Interviewer: What is the target, and what kind of site does it offer?

Designer: It is a cupin domain-containing protein from Eubacteriales, possibly just one domain of it. The site is formed mostly by loops and mixes charged and aromatic side chains.

Interviewer: The target sequence is MNCEKCAEQRDYGMNPYVVNAEQCTIQNRNYRRAVWTGCYLQMTVMSISACEETGPEFHKDMDQYIRVEQGNAIVKVGRRRKCMDLQESMCRGDAVFVPSGNWHNIINIGKIPLKLSVIYAPPHYRKGTVNQTKTDDLHR

The starting design, an 89-residue minibinder, is GPPKTIRISADIELPEGFVVEDEDDAIDAVALVVMKADVDIDFNLSEIEVEIVKKEGNVALIRARVENEDGDVLIVNVRAKSPKGAKDQ

The two are predicted to dock like this:
Amino acid sequence: MNCEKCAEQRDYGMNPYVVNAEQCTIQNRNYRRAVWTGCYLQMTVMSISACEETGPEFHKDMDQYIRVEQGNAIVKVGRRRKCMDLQESMCRGDAVFVPSGNWHNIINIGKIPLKLSVIYAPPHYRKGTVNQTKTDDLHR
Amino acid sequence: GPPKTIRISADIELPEGFVVEDEDDAIDAVALVVMKADVDIDFNLSEIEVEIVKKEGNVALIRARVENEDGDVLIVNVRAKSPKGAKDQ
């Protein structure tokens, strides 16, 4: 029974919290899980299956910091949904900053799960969010 | 509280490089309008449904709708004017 592993997936926000961010991110098996939600920033972790992607996303009132902890990605960022001018490869240790008002897409170009840590400022997802699949995530 | 409906109508002149030829372009125009709106309710524009209602010359009439998890609805009507000499894409 894996009930103990589910109990370990808490959102520790509003409390001081020390975590190995790389390990927390790599161990995550959900499409997205909120790790720490405060008043001014939020950390989530993501897992994107091989050859899958987030799809184009747009946020009007927040900035993002997205860091790759495992795998290989193409990141696309830009003002137009159909033609995002910034397109860069990313691997472990690389990060992208996505300002508000930009479309972005993260595409797993590797053969293993892409593991990402994401900081939102201000918070975007409800505290304690666990979205097992991309479909679960799409109405946020 | 009960779900809310928010309605936005706007006339916008599109920045250089923007056109309205298909639904992706229409989404971009709507996103520009929503960026400037004072809307406190969170909507995921990645899920937005758009329709180009009418095009006459360099002007497009766009209707958009999105619903959030709480049942709130955002309806946006945009009259978008493309720049003179806008590029085909």

How does it sit on the target?

Designer: It has no reliable placement. All the structures and effects here come from computation and interface scoring, not from experiment.

Interviewer: Each variant is made from the running best and compared with it. What does E67→F do in the binder's third strand?

Designer: The score is essentially unchanged, so the starting design stays. The phenylalanine finds no consistent partner on the target.

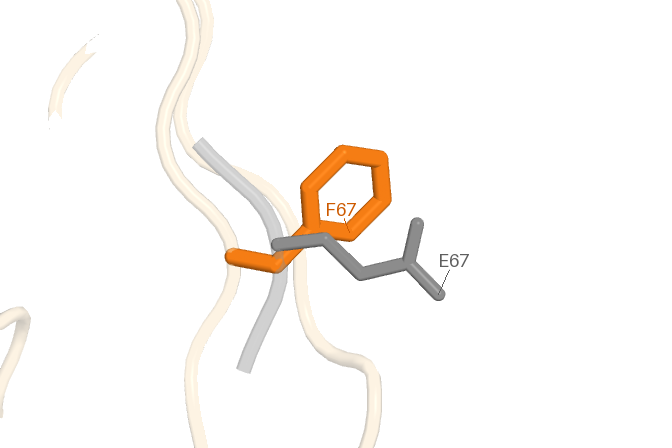
E67→F, with no target residue near enough to draw; close-ups show old side chains in gray, new ones in orange and target residues in blue. In every panel, a dashed line is a polar contact in that particular model; the text goes by what most predictions agree on, which may be fewer bonds.

Interviewer: And S46→D, in a binder loop?

Designer: That is a predicted loss. It adds a negative charge, but neither version docks convincingly, so contacts cannot explain the result.

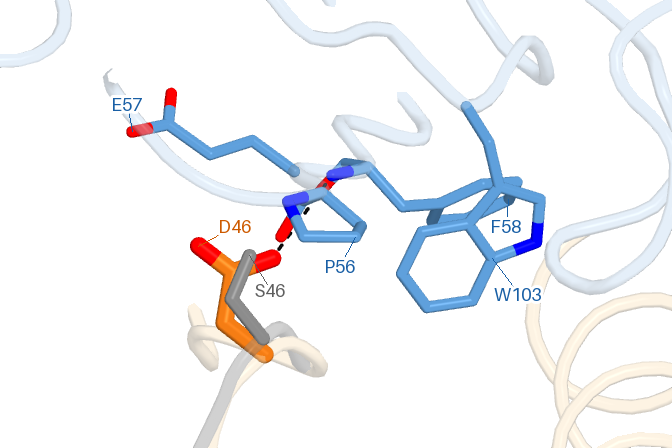
S46→D with the target's P56, E57, F58 and W103.

Interviewer: What about its neighbor, L45→Y?

Designer: It is superior by the score and becomes the running best. Where the leucine design had no dependable placement, the tyrosine rests against the target's F58. Contact between aromatic rings plausibly gives this loop an anchor.

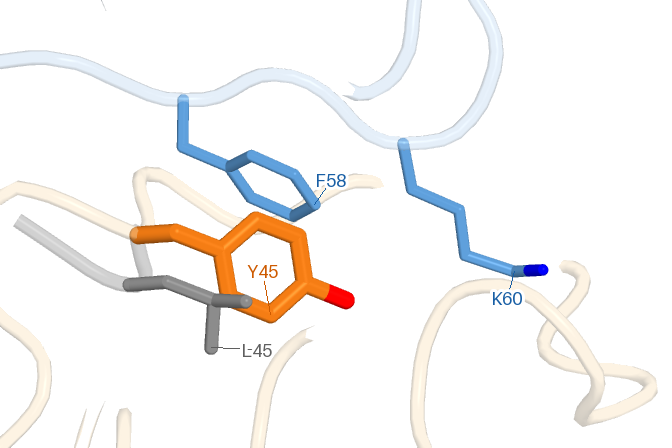
L45→Y with the target's F58 and K60.

Interviewer: How does F18→E fare, in another binder loop?

Designer: It brings a predicted loss and is dropped. The phenylalanine lies against the target's R80, and glutamate keeps that contact while adding a salt bridge. Elsewhere, though, the binder's M35 loses a backbone hydrogen bond to the target's K60, which may offset the new charge pair.

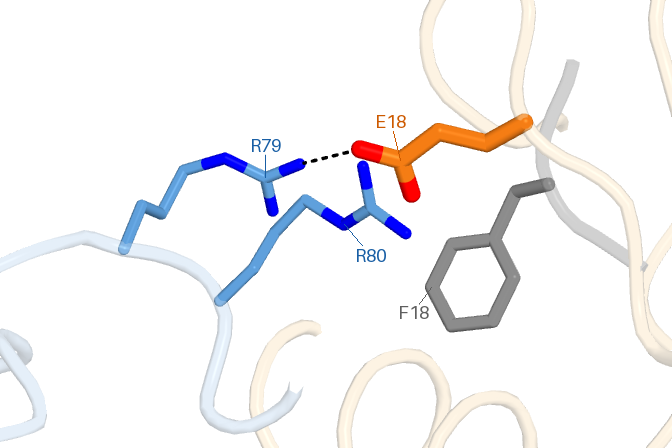
F18→E with the target's R79 and R80.

Interviewer: What happens with D28→Q, in the binder's first helix?

Designer: The predicted loss is large. The aspartate nestles against the target's R80 and R81, forming a salt bridge with R80 and a hydrogen bond to the backbone of R81. With the longer, neutral glutamine, the placement becomes uncertain. A short acid seems to suit this basic loop.

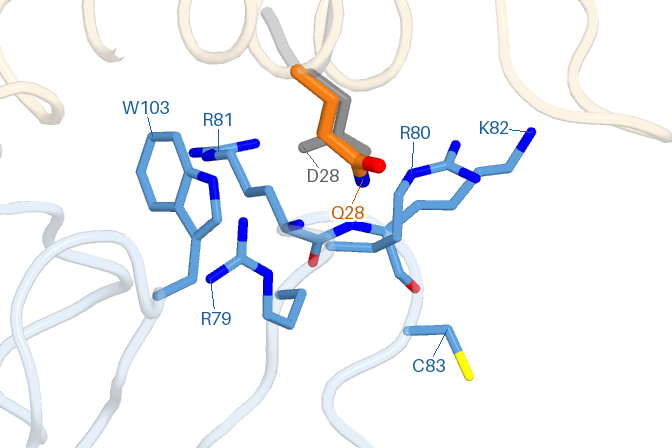
D28→Q, laid onto the earlier pose, with the target's R80, R81 and W103.

Interviewer: And D42→Y, in a binder loop?

Designer: That variant is inferior by the score. A hydrogen bond to the target's H124 gives way to simple contact with it. The binder's V34 and M35 also lose backbone hydrogen bonds to the target's K60, and its V39 loses touch with that lysine. The bulky ring may nudge this stretch out of position.

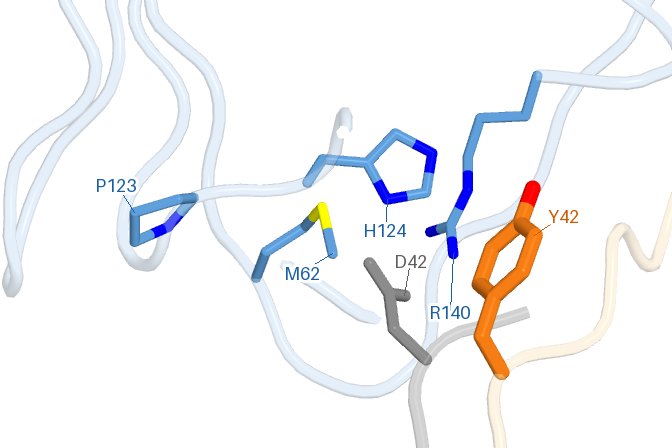
D42→Y with the target's M62, H124 and R140.

Interviewer: Back in the helix, what does A31→L do?

Designer: It gives a large predicted gain and joins Y45 in the running best. Alanine reaches only the target's F58, whereas leucine touches both F58 and W103, probably filling nonpolar space between the rings. The gain comes even though the binder's D28 no longer rests against the target's R81 and its D70 loses a salt bridge to the target's R126.

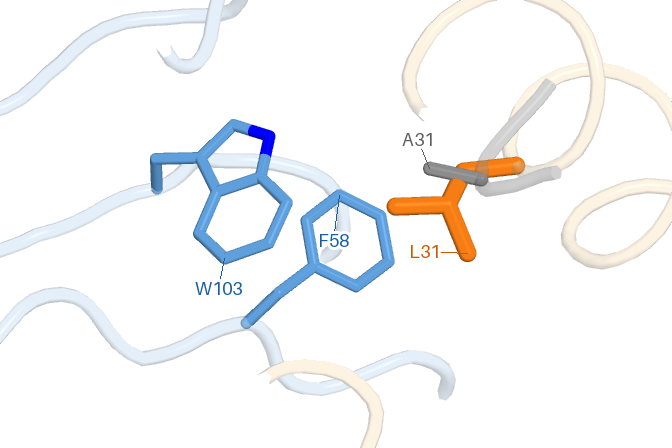
A31→L with the target's F58 and W103.

Interviewer: What of D28→E + V39→M?

Designer: Together they are a predicted loss. Glutamate keeps the salt bridge to the target's R80 but lacks the aspartate's hydrogen bonds to W103 and the R81 backbone. In a binder loop, methionine leans on the target's K60, which valine only grazed. The binder's D70 regains its salt bridge, while its F18 and E69 lose contact with the target's R80 and H139, respectively. The extra length at 28 may spoil the hydrogen bonding, but neither substitution is isolated.

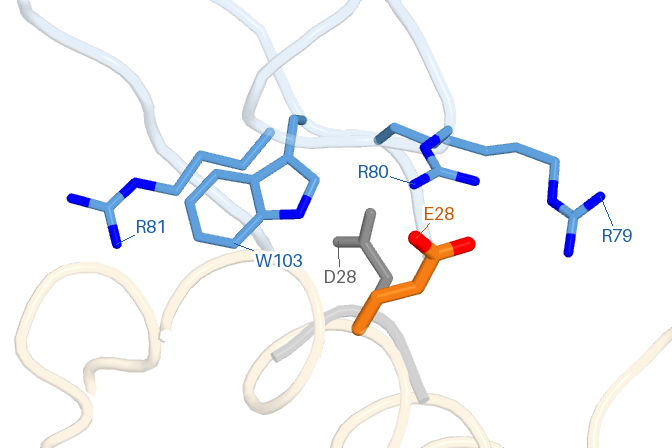
D28→E with the target's R80, R81 and W103.

Interviewer: And D25→L + L31→Q, both in the helix?

Designer: The pair is far inferior by the score, and no trustworthy pose remains. Leucine cannot make the aspartate's salt bridges to the target's R80 and K82, and glutamine puts a polar group where leucine met F58 and W103. Either could be responsible.

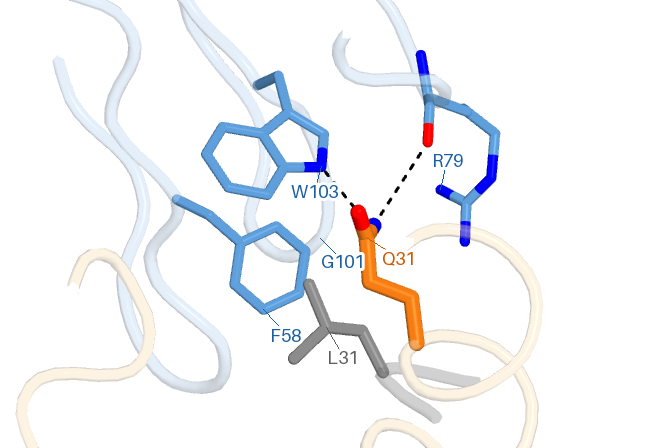
L31→Q with the target's F58, G101 and W103.

Interviewer: How does F18→D compare?

Designer: It comes out about level, so phenylalanine stays. The ring's contact with the target's R80 is exchanged for salt bridges to R79 and R80, but the binder's D25 and D28 lose their own bridges to R80. The acids may be competing for one arginine. As with glutamate here, new charge pairing brings no net benefit.

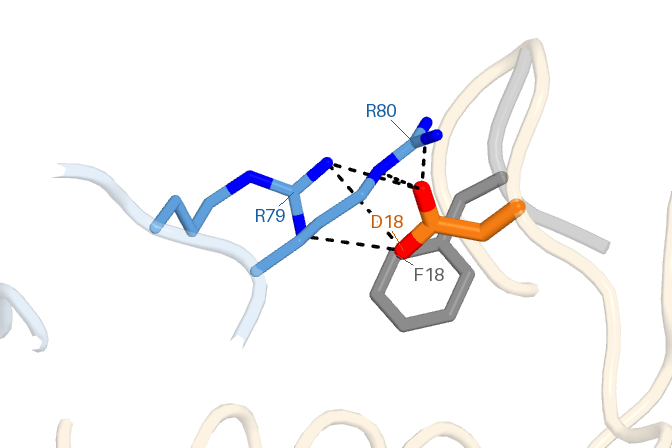
F18→D with the target's R79 and R80.

Interviewer: What about the loop substitutions V19→W + Y45→Q?

Designer: They produce a large predicted loss, and the binder no longer docks reliably. The valine only brushed the target's R80, while the tyrosine lay against F58. Losing that ring is a likely cause, though the bulky tryptophan could contribute.

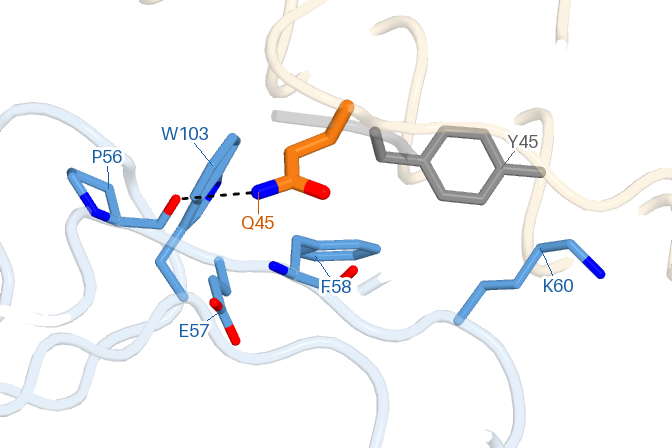
Y45→Q with the target's E57, F58, K60 and W103.

Interviewer: And Y45→G alone?

Designer: It is far inferior by the score. Glycine has no side chain to offer the target's F58, and the binder shifts. Its N44 now touches the target's H59 and H124 and hydrogen-bonds to D61, while its A37 loses a backbone hydrogen bond to the target's K60. Like the leucine comparison, this suggests that the tyrosine holds the pose in place.

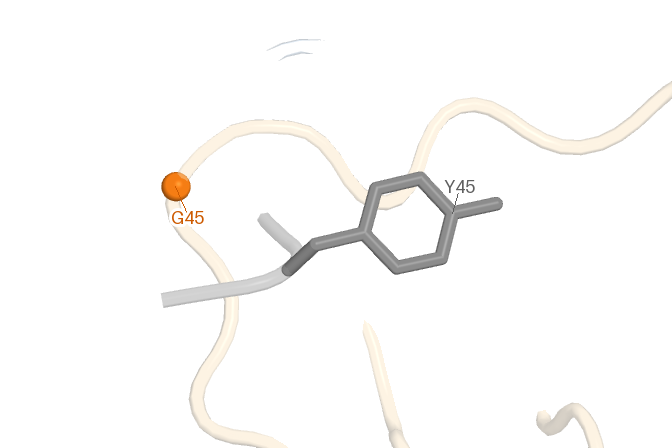
Y45→G, with the old binder laid onto the new pose and no target residue near enough to draw.

Interviewer: What does L31→M do?

Designer: The result is a predicted loss. Methionine keeps contact with the target's F58 but misses W103, as alanine did. Leucine's branched shape appears to fit the pair of rings better than a flexible, unbranched chain.

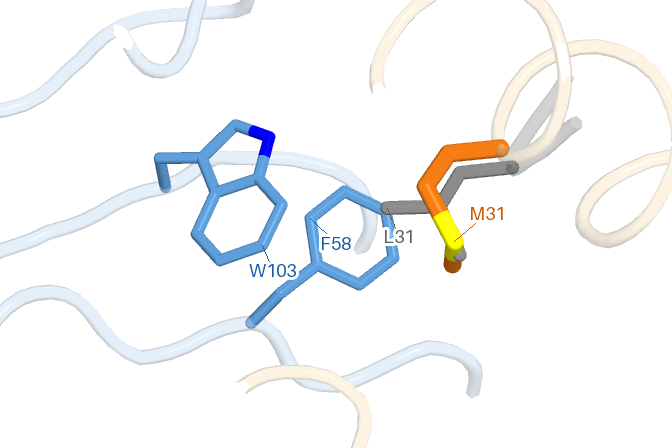
L31→M with the target's F58 and W103.

Interviewer: How about D22→E + D24→R?

Designer: That is a large predicted loss, leaving the placement in doubt. The binder's D22, in a loop, forms a salt bridge with the target's K82. Its D24, in the helix, bridges to R81 and rests against K82. Arginine there would face like charges, so repulsion is plausible, but the lengthening at 22 is not tested separately.

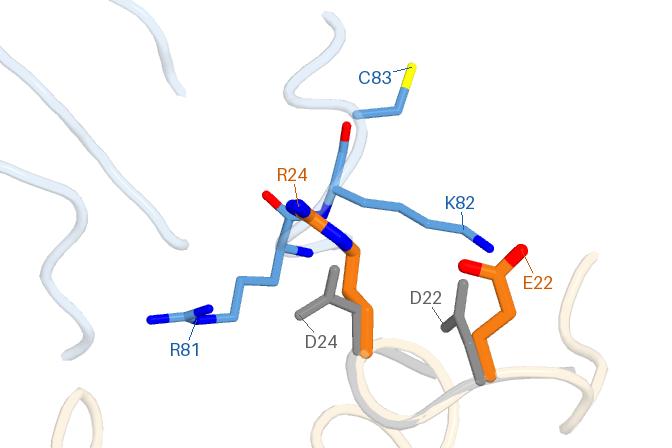
D22→E + D24→R, laid onto the earlier pose, with the target's R81, K82 and C83.

Interviewer: And L61→F + V66→T, in the binder's third strand?

Designer: This variant is superior by the score, and both substitutions enter the running best. Neither position makes lasting contact with the target, before or after. Elsewhere, the binder's D42 gains a hydrogen bond to the target's H124, and its E69 and D70 gain salt bridges to R126, while E69 leaves H139. The effect is presumably indirect, perhaps through how the strand positions nearby loops, and neither substitution can take the credit alone.

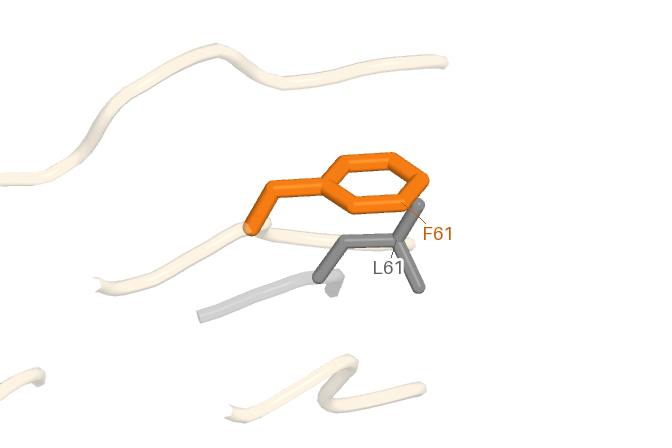
L61→F, with no target residue near enough to draw.

Interviewer: What comes of D24→I + L31→F?

Designer: A large predicted loss follows. Isoleucine still touches the target's R81 and K82 but cannot form the salt bridge to R81. Phenylalanine still meets F58 and W103. The binder's D28 loses its hydrogen bond to the target's W103 and gains one to the K82 backbone, and the bond from binder D42 to target H124 disappears. The missing charge, crowding by the larger ring, or both may be at fault.

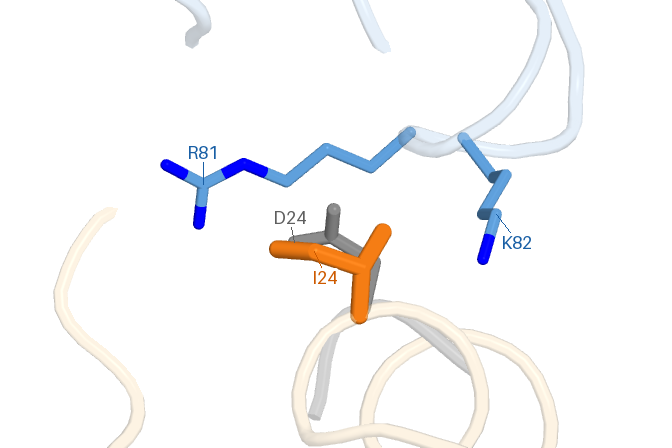
D24→I with the target's R81 and K82.

Interviewer: And D25→V by itself?

Designer: By the score it is far inferior, with no settled pose. Valine cannot replace the salt bridges to the target's R80 and K82, and it is also less suited to a helix. Both nonpolar replacements at 25 accompany large losses, which suggests that the charge matters.

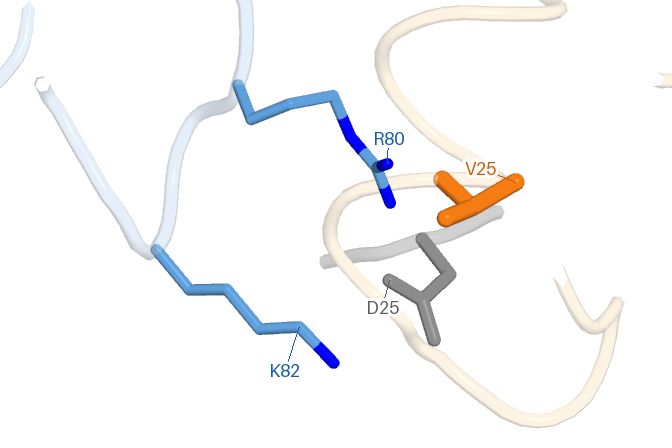
D25→V, laid onto the earlier pose, with the target's R80 and K82.

Interviewer: What about T5→V, in the binder's first strand?

Designer: The prediction hardly moves, and threonine stays. The side chains are similar in shape, and neither engages the target consistently.

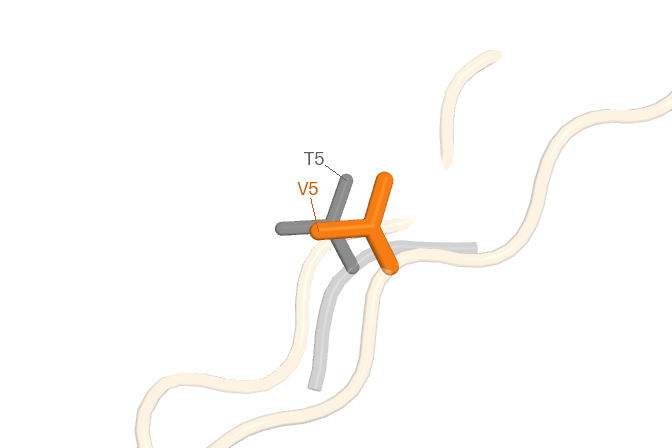
T5→V, with no target residue near enough to draw.

Interviewer: And S9→E, in the same strand?

Designer: It is effectively a tie, so serine remains. Neither residue has a regular partner on the target, which probably leaves the added charge with little to do.

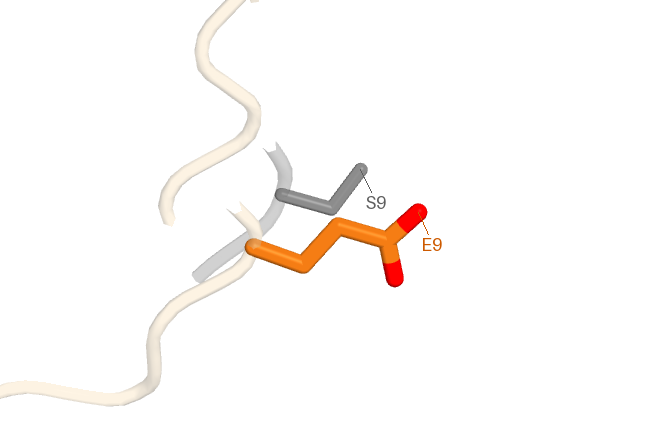
S9→E, with no target residue near enough to draw.

Interviewer: Which design is best overall?

Designer: The one carrying A31→L + L45→Y + L61→F + V66→T. It is far superior to the start by the score, and its interface is predicted with confidence.

Its sequence is GPPKTIRISADIELPEGFVVEDEDDAIDAVLLVVMKADVDIDFNYSEIEVEIVKKEGNVAFIRARTENEDGDVLIVNVRAKSPKGAKDQ

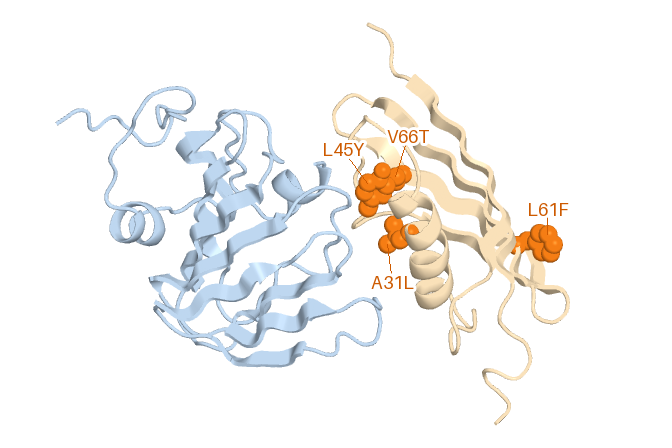
The whole final complex, with the target in pale blue, the binder in pale orange and side chains that differ from the start as orange spheres.

Interviewer: So what does this target want from a binder?

Designer: The predictions favor a nonpolar center flanked by acids. At the center, the binder's L31 spans the target's F58 and W103, and its Y45 lies against F58 and K60. Leucine does better at 31 than alanine or methionine, and tyrosine does better at 45 than leucine or glycine. The binder's I27, V34 and M35 extend this packing, though they are never varied.

On one side, the binder's D22, D24, D25 and D28 pair with the target's R80, R81 and K82. The evidence is clearest for aspartate at 25 and 28, with D28 also supplying hydrogen bonds. On the other side, the binder's D42 meets the target's H124 and R140, and its E69 and D70 pair with R126.

The predictions argue against neutralizing or reversing the helix's acidic charges, removing the ring at 45, or placing a bulky ring at 42 or an aspartate at 46. They give no reward for another acid at 18, where the target's R80 already has partners. Substitutions away from the interface mostly change little, although the pair at 61 and 66 suggests that they can help indirectly.